Editing a nanobody against a DUF1048 domain-containing protein

The target is a DUF1048 domain-containing protein from Actinomycetes.

Target sequence: MFVTDMIEQKKHFKRYKARKEQLPKPYRKVMDAVERYFWNFASAKGDSVLRLLDDTLDLMEQAAADSTAIRDIVGDDPVEFAEELMRNYPETLWIDKERERLTKTINGIAGDHDDRGPAAR

Starting nanobody, numbered sequentially: QVQLVESGGGSVQAGGSLRLSCAASGYTLFIYAMGWFRQAPGKEREGVAALNVDDGSTYYADSVKGRFTVSLDNAKNTVYLQMNSLKPEDTALYYCAAVLVAIDDYLDPESFDYWGQGTQVTVSA

This is the structural model for those sequences.
């Protein structure tokens, strides 16, 4: 089963790349940039990232078919655009897991700390 | 993510050969390209050799063409750099690099996201 899942993921990723290559160049470059951003936050489970990539590519394909201007797709904040897409797949985000780990670790050590002197809030 | 571990560095006299290895682990299924970069003291990191994992295309800096060969063992997720006819100017810290997304310039360090710690190659006259 595990080996079969890896083979299927590889086939899926190859199909994704082939679909991406068919995008008109401006949309393909946006897709490449957003994909690169996603990989920096991906967890060890690659199949969740593949679903995120598929959904993002579906959006880019539709936008290209409609001749939607790039700025109208991504808005004024490309990072927020990418992170909004990532919110539909929170299990892909190792950074949220690390944020949670940091919080739990410090809360376990500190509790409601009075020893650090006055807090600003 | 992707972890990269280089090996095979060392000291050799001019004209000699070395073979570097870089083993990848983690998200290796999604690697788009792998490459070798080097940095001599006081210089910027520069591309040496790279390959596209899907189609096997290779890319070389002009200074190493005909002397260096990059290759990939997909079964081991390992990229190699065979370095022949070594010159003192090949002396540098050699880094393996990888990226999971399509890139345009395979010899630009800015194209790659994942890096090993590097392995030293020293070529004495």
């Amino acid at each position: 089963m595990f080996v079969t899942d890896m083979i299927e993921q590889k086939k899926h990723f190859k199909r994704y790349k082939a679909r991406k290559e068919q995008l008109p160049k401006p949309y393909r470059k946006v897709m490449d940039a957003v994909e690169r951003y996603f990989w920096n936050f991906a967890s060890a489970k690659g199949d969740s990232v593949l679903r995120l990539l598929d959904d993002t590519l579906d959006l880019m394909e539709q936008a290209a078919a409609d001749s939607t201007a790039i700025r109208d797709i991504v808005g004024d904040d490309p990072v927020e655009f990418a992170e909004e897409l990532m919110r539909n797949y929170p299990e892909t985000l190792w950074i949220d897991k690390e944020r949670e780990r940091l919080t739990k670790t410090i809360n376990g050590i500190a509790g409601d700390h009075d020893d650090r002197g006055p807090a600003a809030r | 993510q992707v972890q990269l571990v280089e090996s095979g560095g060392g000291s050799v006299q001019a004209g000699g050969s070395l073979r570097l290895s870089c083993a990848a682990s983690g998200y290796t299924l999604f690697i788009y390209a792998m490459g070798w970069f080097r940095q001599a003291p006081g210089k910027e990191r520069e591309g040496v050799a790279a390959l596209n994992v899907d189609d096997g295309s290779t890319y070389y800096a002009d200074s190493v063409k005909g002397r260096f060969t990059v290759s990939l063992d997909n079964a081991k997720n390992t990229v190699y750099l065979q370095m022949n006819s070594l010159k003192p100017e090949d002396t540098a810290l050699y880094y393996c690099a990888a990226v999971l997304v399509a890139i345009d310039d395979y010899l630009d360090p800015e194209s790659f996201d994942y890096w090993g710690q590097g392995t030293q190659v020293t070529v004495s006259a």

All structures and outcomes here are computed, and none has been tested by experiment.

The first mutant carries V101->L in the binder's CDR3, where valine rests against target residues D32, E35 and R36. With this edit, engagement will likely be impaired relative to the baseline, the best design so far. The mutant cannot be placed reliably on the target; leucine's extra length may crowd this helical surface. The edit is dropped.

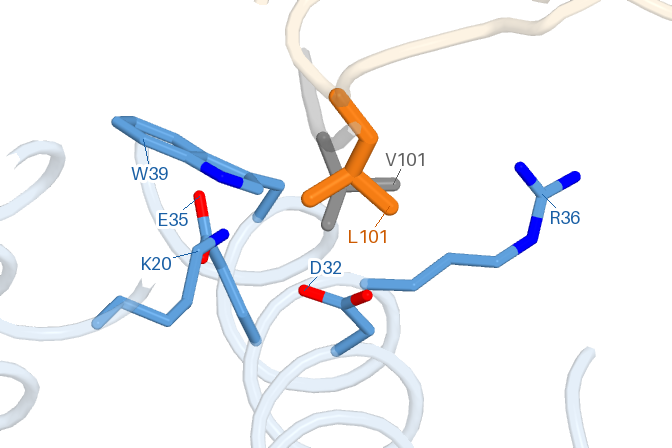
V101->L near target D32, E35 and R36, with the old side chain gray, the new one orange and target residues blue. Dashes in these pictures mark polar contacts in a single prediction; only those that persist from model to model count as bonds in the text.

Y27->F alters a CDR1 tyrosine that lies against target W39 and A42 to A44 and hydrogen-bonds to the backbone of S43 and A44. This mutant is predicted to bind about as tightly as the baseline. Phenylalanine touches the same residues without the hydrogen bonds, suggesting that they add little. Tyrosine stays.

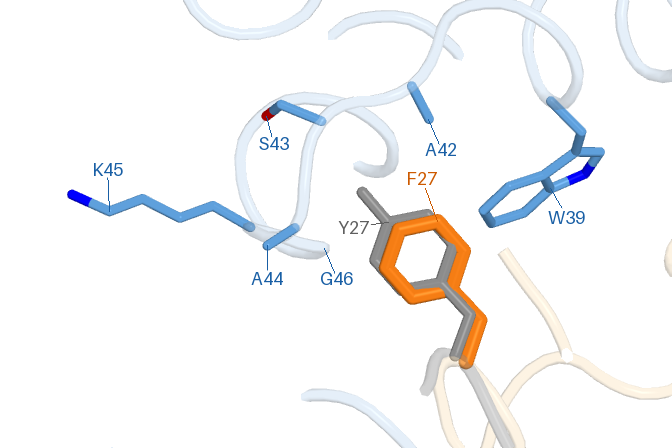
Y27->F beside target W39, A42, S43 and A44.

D54->Y + L100->Q replaces a CDR2 aspartate that forms a salt bridge with target K17, and a CDR3 leucine that meets target W39 through both packing and a backbone hydrogen bond. Predicted affinity decreases, and no dependable pose emerges. Losing either the charge pair or the nonpolar contact could be responsible. Neither edit is kept.

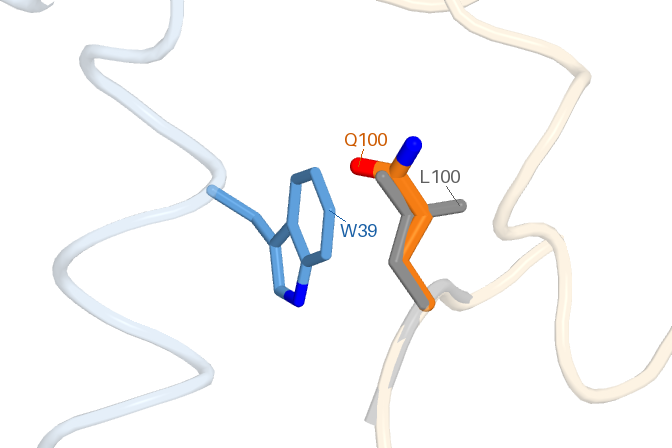
L100->Q with target W39.

L100->V shortens that same leucine beside target W39, this time alone. The edit pushes predicted binding downward and leaves the pose uncertain. Valine is nonpolar too, but it branches close to the backbone and may not reach the tryptophan ring. Leucine is retained.

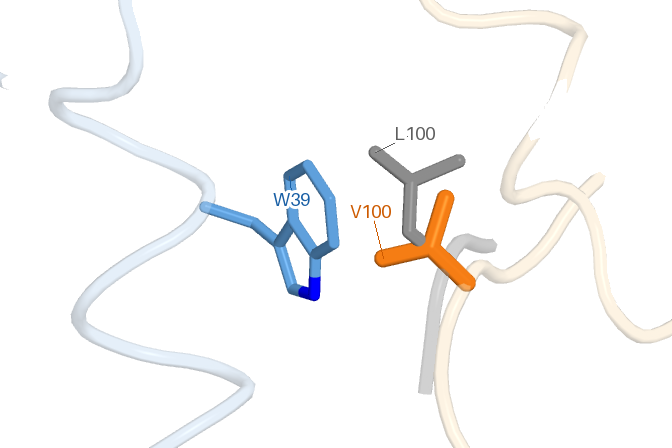
L100->V with target W39.

Y27->E puts an acid in place of the binder's ring along target W39 and A42 to A44. Engagement will likely be preserved. Glutamate contacts only A44, so even the ring's broad packing appears dispensable. The baseline is unchanged.

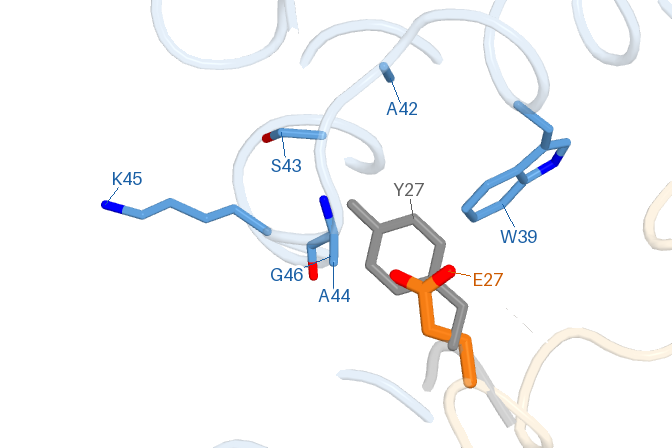
Y27->E beside target W39, A42, S43 and A44.

Y32->T changes a CDR1 tyrosine that has no consistent contact with the target. The mutant is expected to bind more tightly than the baseline. Threonine only grazes target F13 and K17, which hardly explains the gain; removing the bulky ring may let the loop settle against their helix. This mutant becomes the baseline.

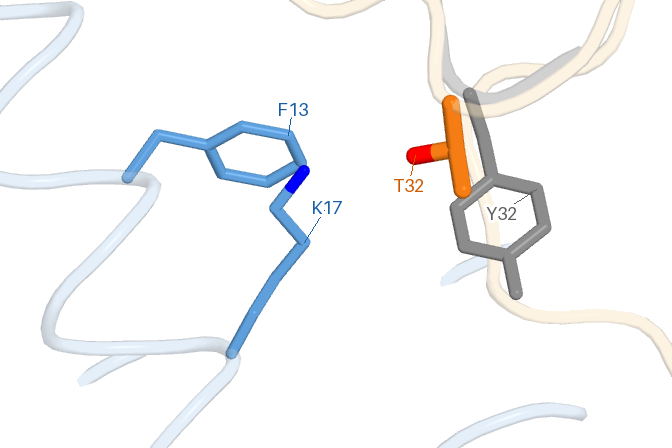
Y32->T near target F13 and K17.

L100->R + A102->S changes the CDR3 leucine against target W39 and an alanine that brushes target K20 and D32. Predicted affinity increases. Arginine keeps the W39 contact, while serine lightly touches target K17, K20, E21 and D32. Binder L29 and F30 gain contact with target Q9, although binder Y27 and E110 lose hydrogen bonds to target A44 and R36, respectively. Arginine's long chain and flat charged tip can suit a tryptophan ring, and serine suits polar surroundings, but neither edit can be credited alone. Both are carried forward.

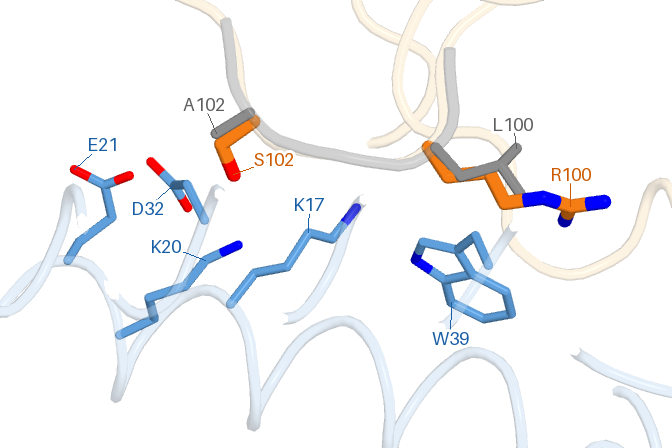
L100->R + A102->S among target K17, K20, E21, D32 and W39.

T32->Y restores the binder's original tyrosine where threonine now hydrogen-bonds to target K17. The edit pushes predicted binding sharply downward, and the binder has no reliable placement. Together with the earlier swap, this suggests that the site favors a small polar side chain and has little room for a ring. Threonine stays.

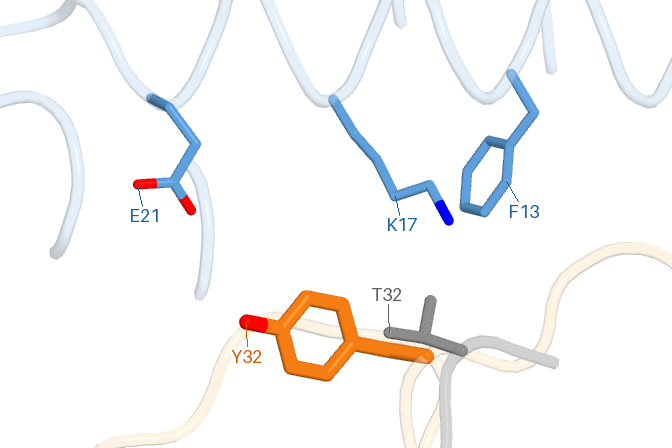
T32->Y near target F13, K17 and E21.

L29->Q replaces a CDR1 leucine lying against target M6, Q9 and K10. Engagement will likely be enhanced. Glutamine still touches M6 and K10 and adds a hydrogen bond to Q9, so its amide seems a better match for this partly polar patch. Elsewhere, binder T32 settles against target K17, and binder N74 and S102 hydrogen-bond to target K10 and K20, respectively. The edit joins the baseline.

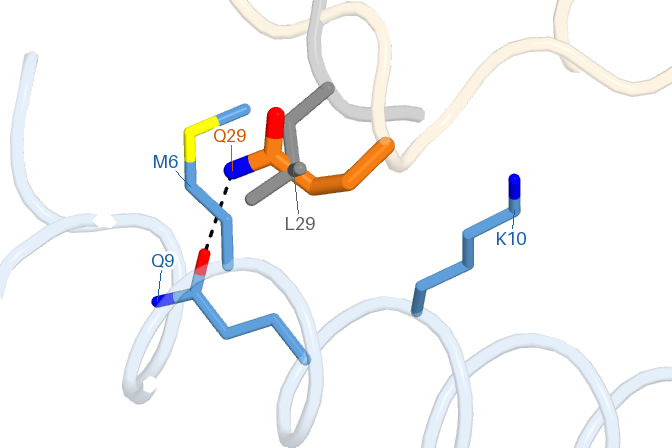
L29->Q beside target M6, Q9 and K10.

F30->Y adds a hydroxyl to the CDR1 ring nestled among target Q9, F13, W39, G46 and L50. The mutant is predicted to bind about as tightly as the baseline. Tyrosine keeps most of these neighbors, exchanging G46 for V49, so the hydroxyl seems tolerated without benefit. Phenylalanine remains.

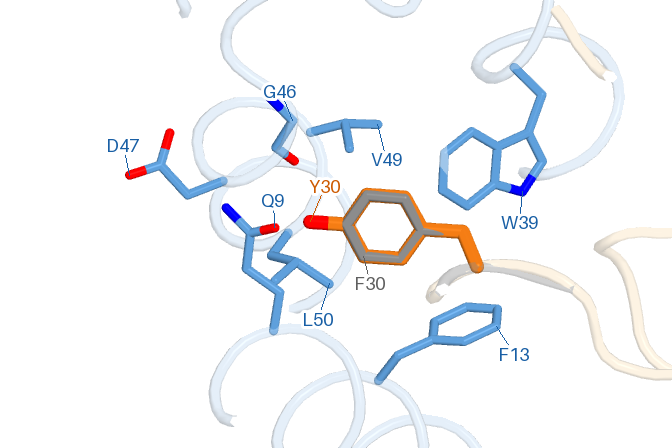
F30->Y among target Q9, F13, W39, G46, V49 and L50.

F30->M puts a flexible chain in place of the binder's ring in that same largely nonpolar pocket. Predicted affinity decreases steeply. Methionine reaches the same target residues, and binder Y27 even gains contacts with target Q9 and W39, so the pattern of contacts does not explain the loss. A rigid, flat ring probably fits against target F13 and W39 better. The edit is discarded.

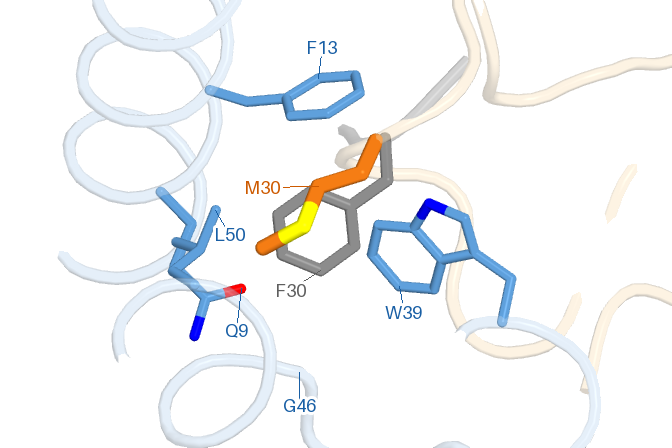
F30->M among target Q9, F13, W39, G46 and L50.

F30->T gives the binder a small polar residue at the same site, by target F13 and W39. This pushes predicted binding far downward. Threonine touches only those two residues and probably leaves the pocket underfilled. Binder Y27 again picks up target Q9 and W39, but binder T32 and D54 lose their packing against target K17 and K14, respectively. The baseline stands.

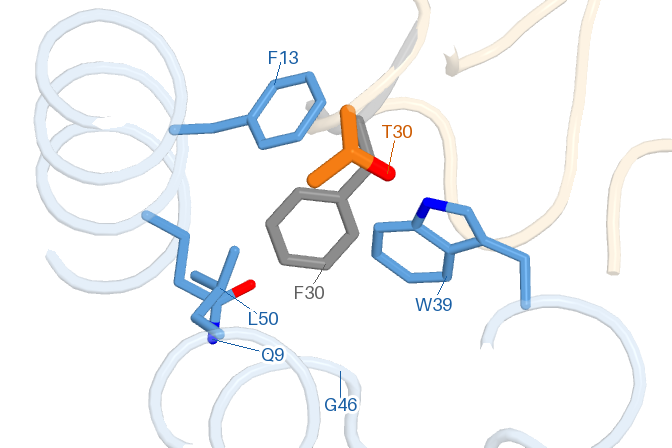
F30->T among target Q9, F13, W39, G46 and L50.

F30->L substitutes a branched nonpolar chain for the binder's ring, which spans the pocket from target Q9 to L50. Engagement will likely be severely impaired. Leucine contacts only target F13 and W39, while binder Q29 loses its hold on target Q9 and K10, and binder T32 no longer lies against target K17. Hydrophobicity alone appears insufficient, and the ring may also position its CDR1 neighbors. Phenylalanine is kept.

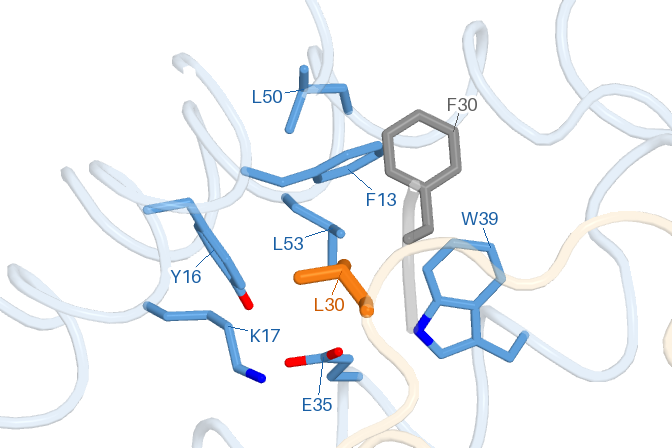
F30->L near target F13, W39 and L50.

V101->Y enlarges the CDR3 valine, which now rests against target E35 and R36. The mutant is expected to bind much less tightly than the baseline. Tyrosine keeps both contacts and adds a hydrogen bond to R36, but binder Q1 loses its bond to the backbone of target W39. As with leucine here, extra bulk may disturb how the binder sits. Valine stays.

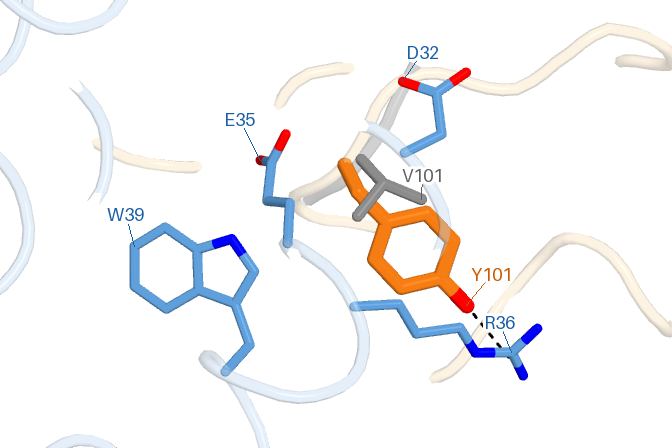
V101->Y near target D32, E35, R36 and W39.

Y27->K replaces the binder's tyrosine, whose contact is now limited to target A44. Predicted affinity is maintained. Lysine hydrogen-bonds to the backbone of A44. With aromatic, acidic and basic residues faring alike, this position beside a target loop seems to contribute little. The edit is not adopted.

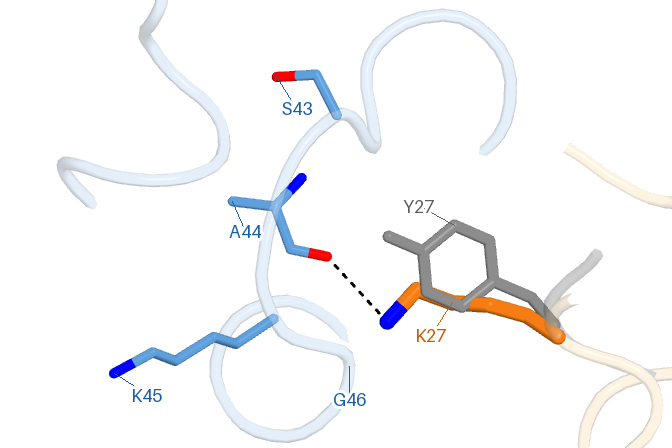
Y27->K beside target S43, A44, K45 and G46.

Y27->D + D54->N changes the binder's tyrosine at target A44 and the CDR2 aspartate that touches target K14 and forms a salt bridge with K17. The pair pushes predicted binding strongly downward. Binder D27 makes no lasting contact, N54 offers only a neutral hydrogen bond to target K17, and Q1 loses its bond to target W39. Given the tolerance at position 27, the lost charge at 54 is the likelier cause, though no mutant isolates it. Both edits are dropped.

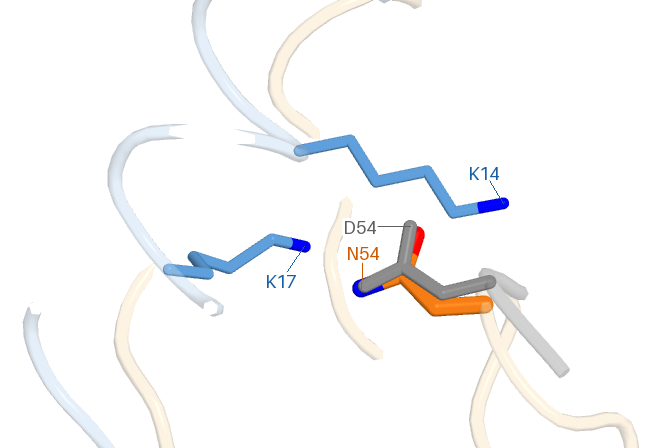
D54->N near target K14 and K17.

The best design overall carries L29->Q + Y32->T + L100->R + A102->S. It is predicted to bind far better than the starting nanobody, with moderate confidence in the modelled interface.

Final sequence: QVQLVESGGGSVQAGGSLRLSCAASGYTQFITAMGWFRQAPGKEREGVAALNVDDGSTYYADSVKGRFTVSLDNAKNTVYLQMNSLKPEDTALYYCAAVRVSIDDYLDPESFDYWGQGTQVTVSA

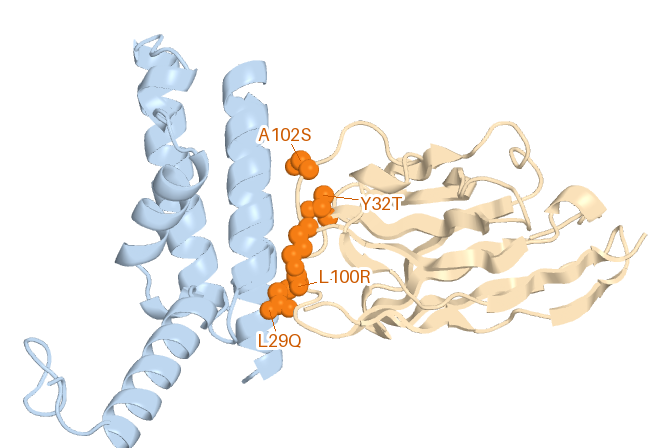
The final complex, with the target pale blue, the binder pale orange and side chains that differ from the start as orange spheres.

Against this target, the predictions favor an aromatic ring at binder position 30, either phenylalanine or tyrosine, filling the pocket formed by target F13, W39 and L50. Around it they favor polar CDR1 residues: glutamine at 29 for target Q9, and a small threonine at 32 for target K17. In CDR3 they favor a compact valine at 101 against target E35 and R36, and the combination of arginine at 100, along target W39, with serine at 102, near target K20.

The binder's acids also appear worth keeping. D54 pairs with target K17, although it was only changed alongside other edits, and the untested D104 and D113 pair with target K29 and R36, respectively. Binder position 27 accepts varied chemistry. The predictions disfavor a nonaromatic residue at 30, a bulky ring at 32, shortening 100 to valine and enlarging 101, even when the larger side chain brings a new hydrogen bond.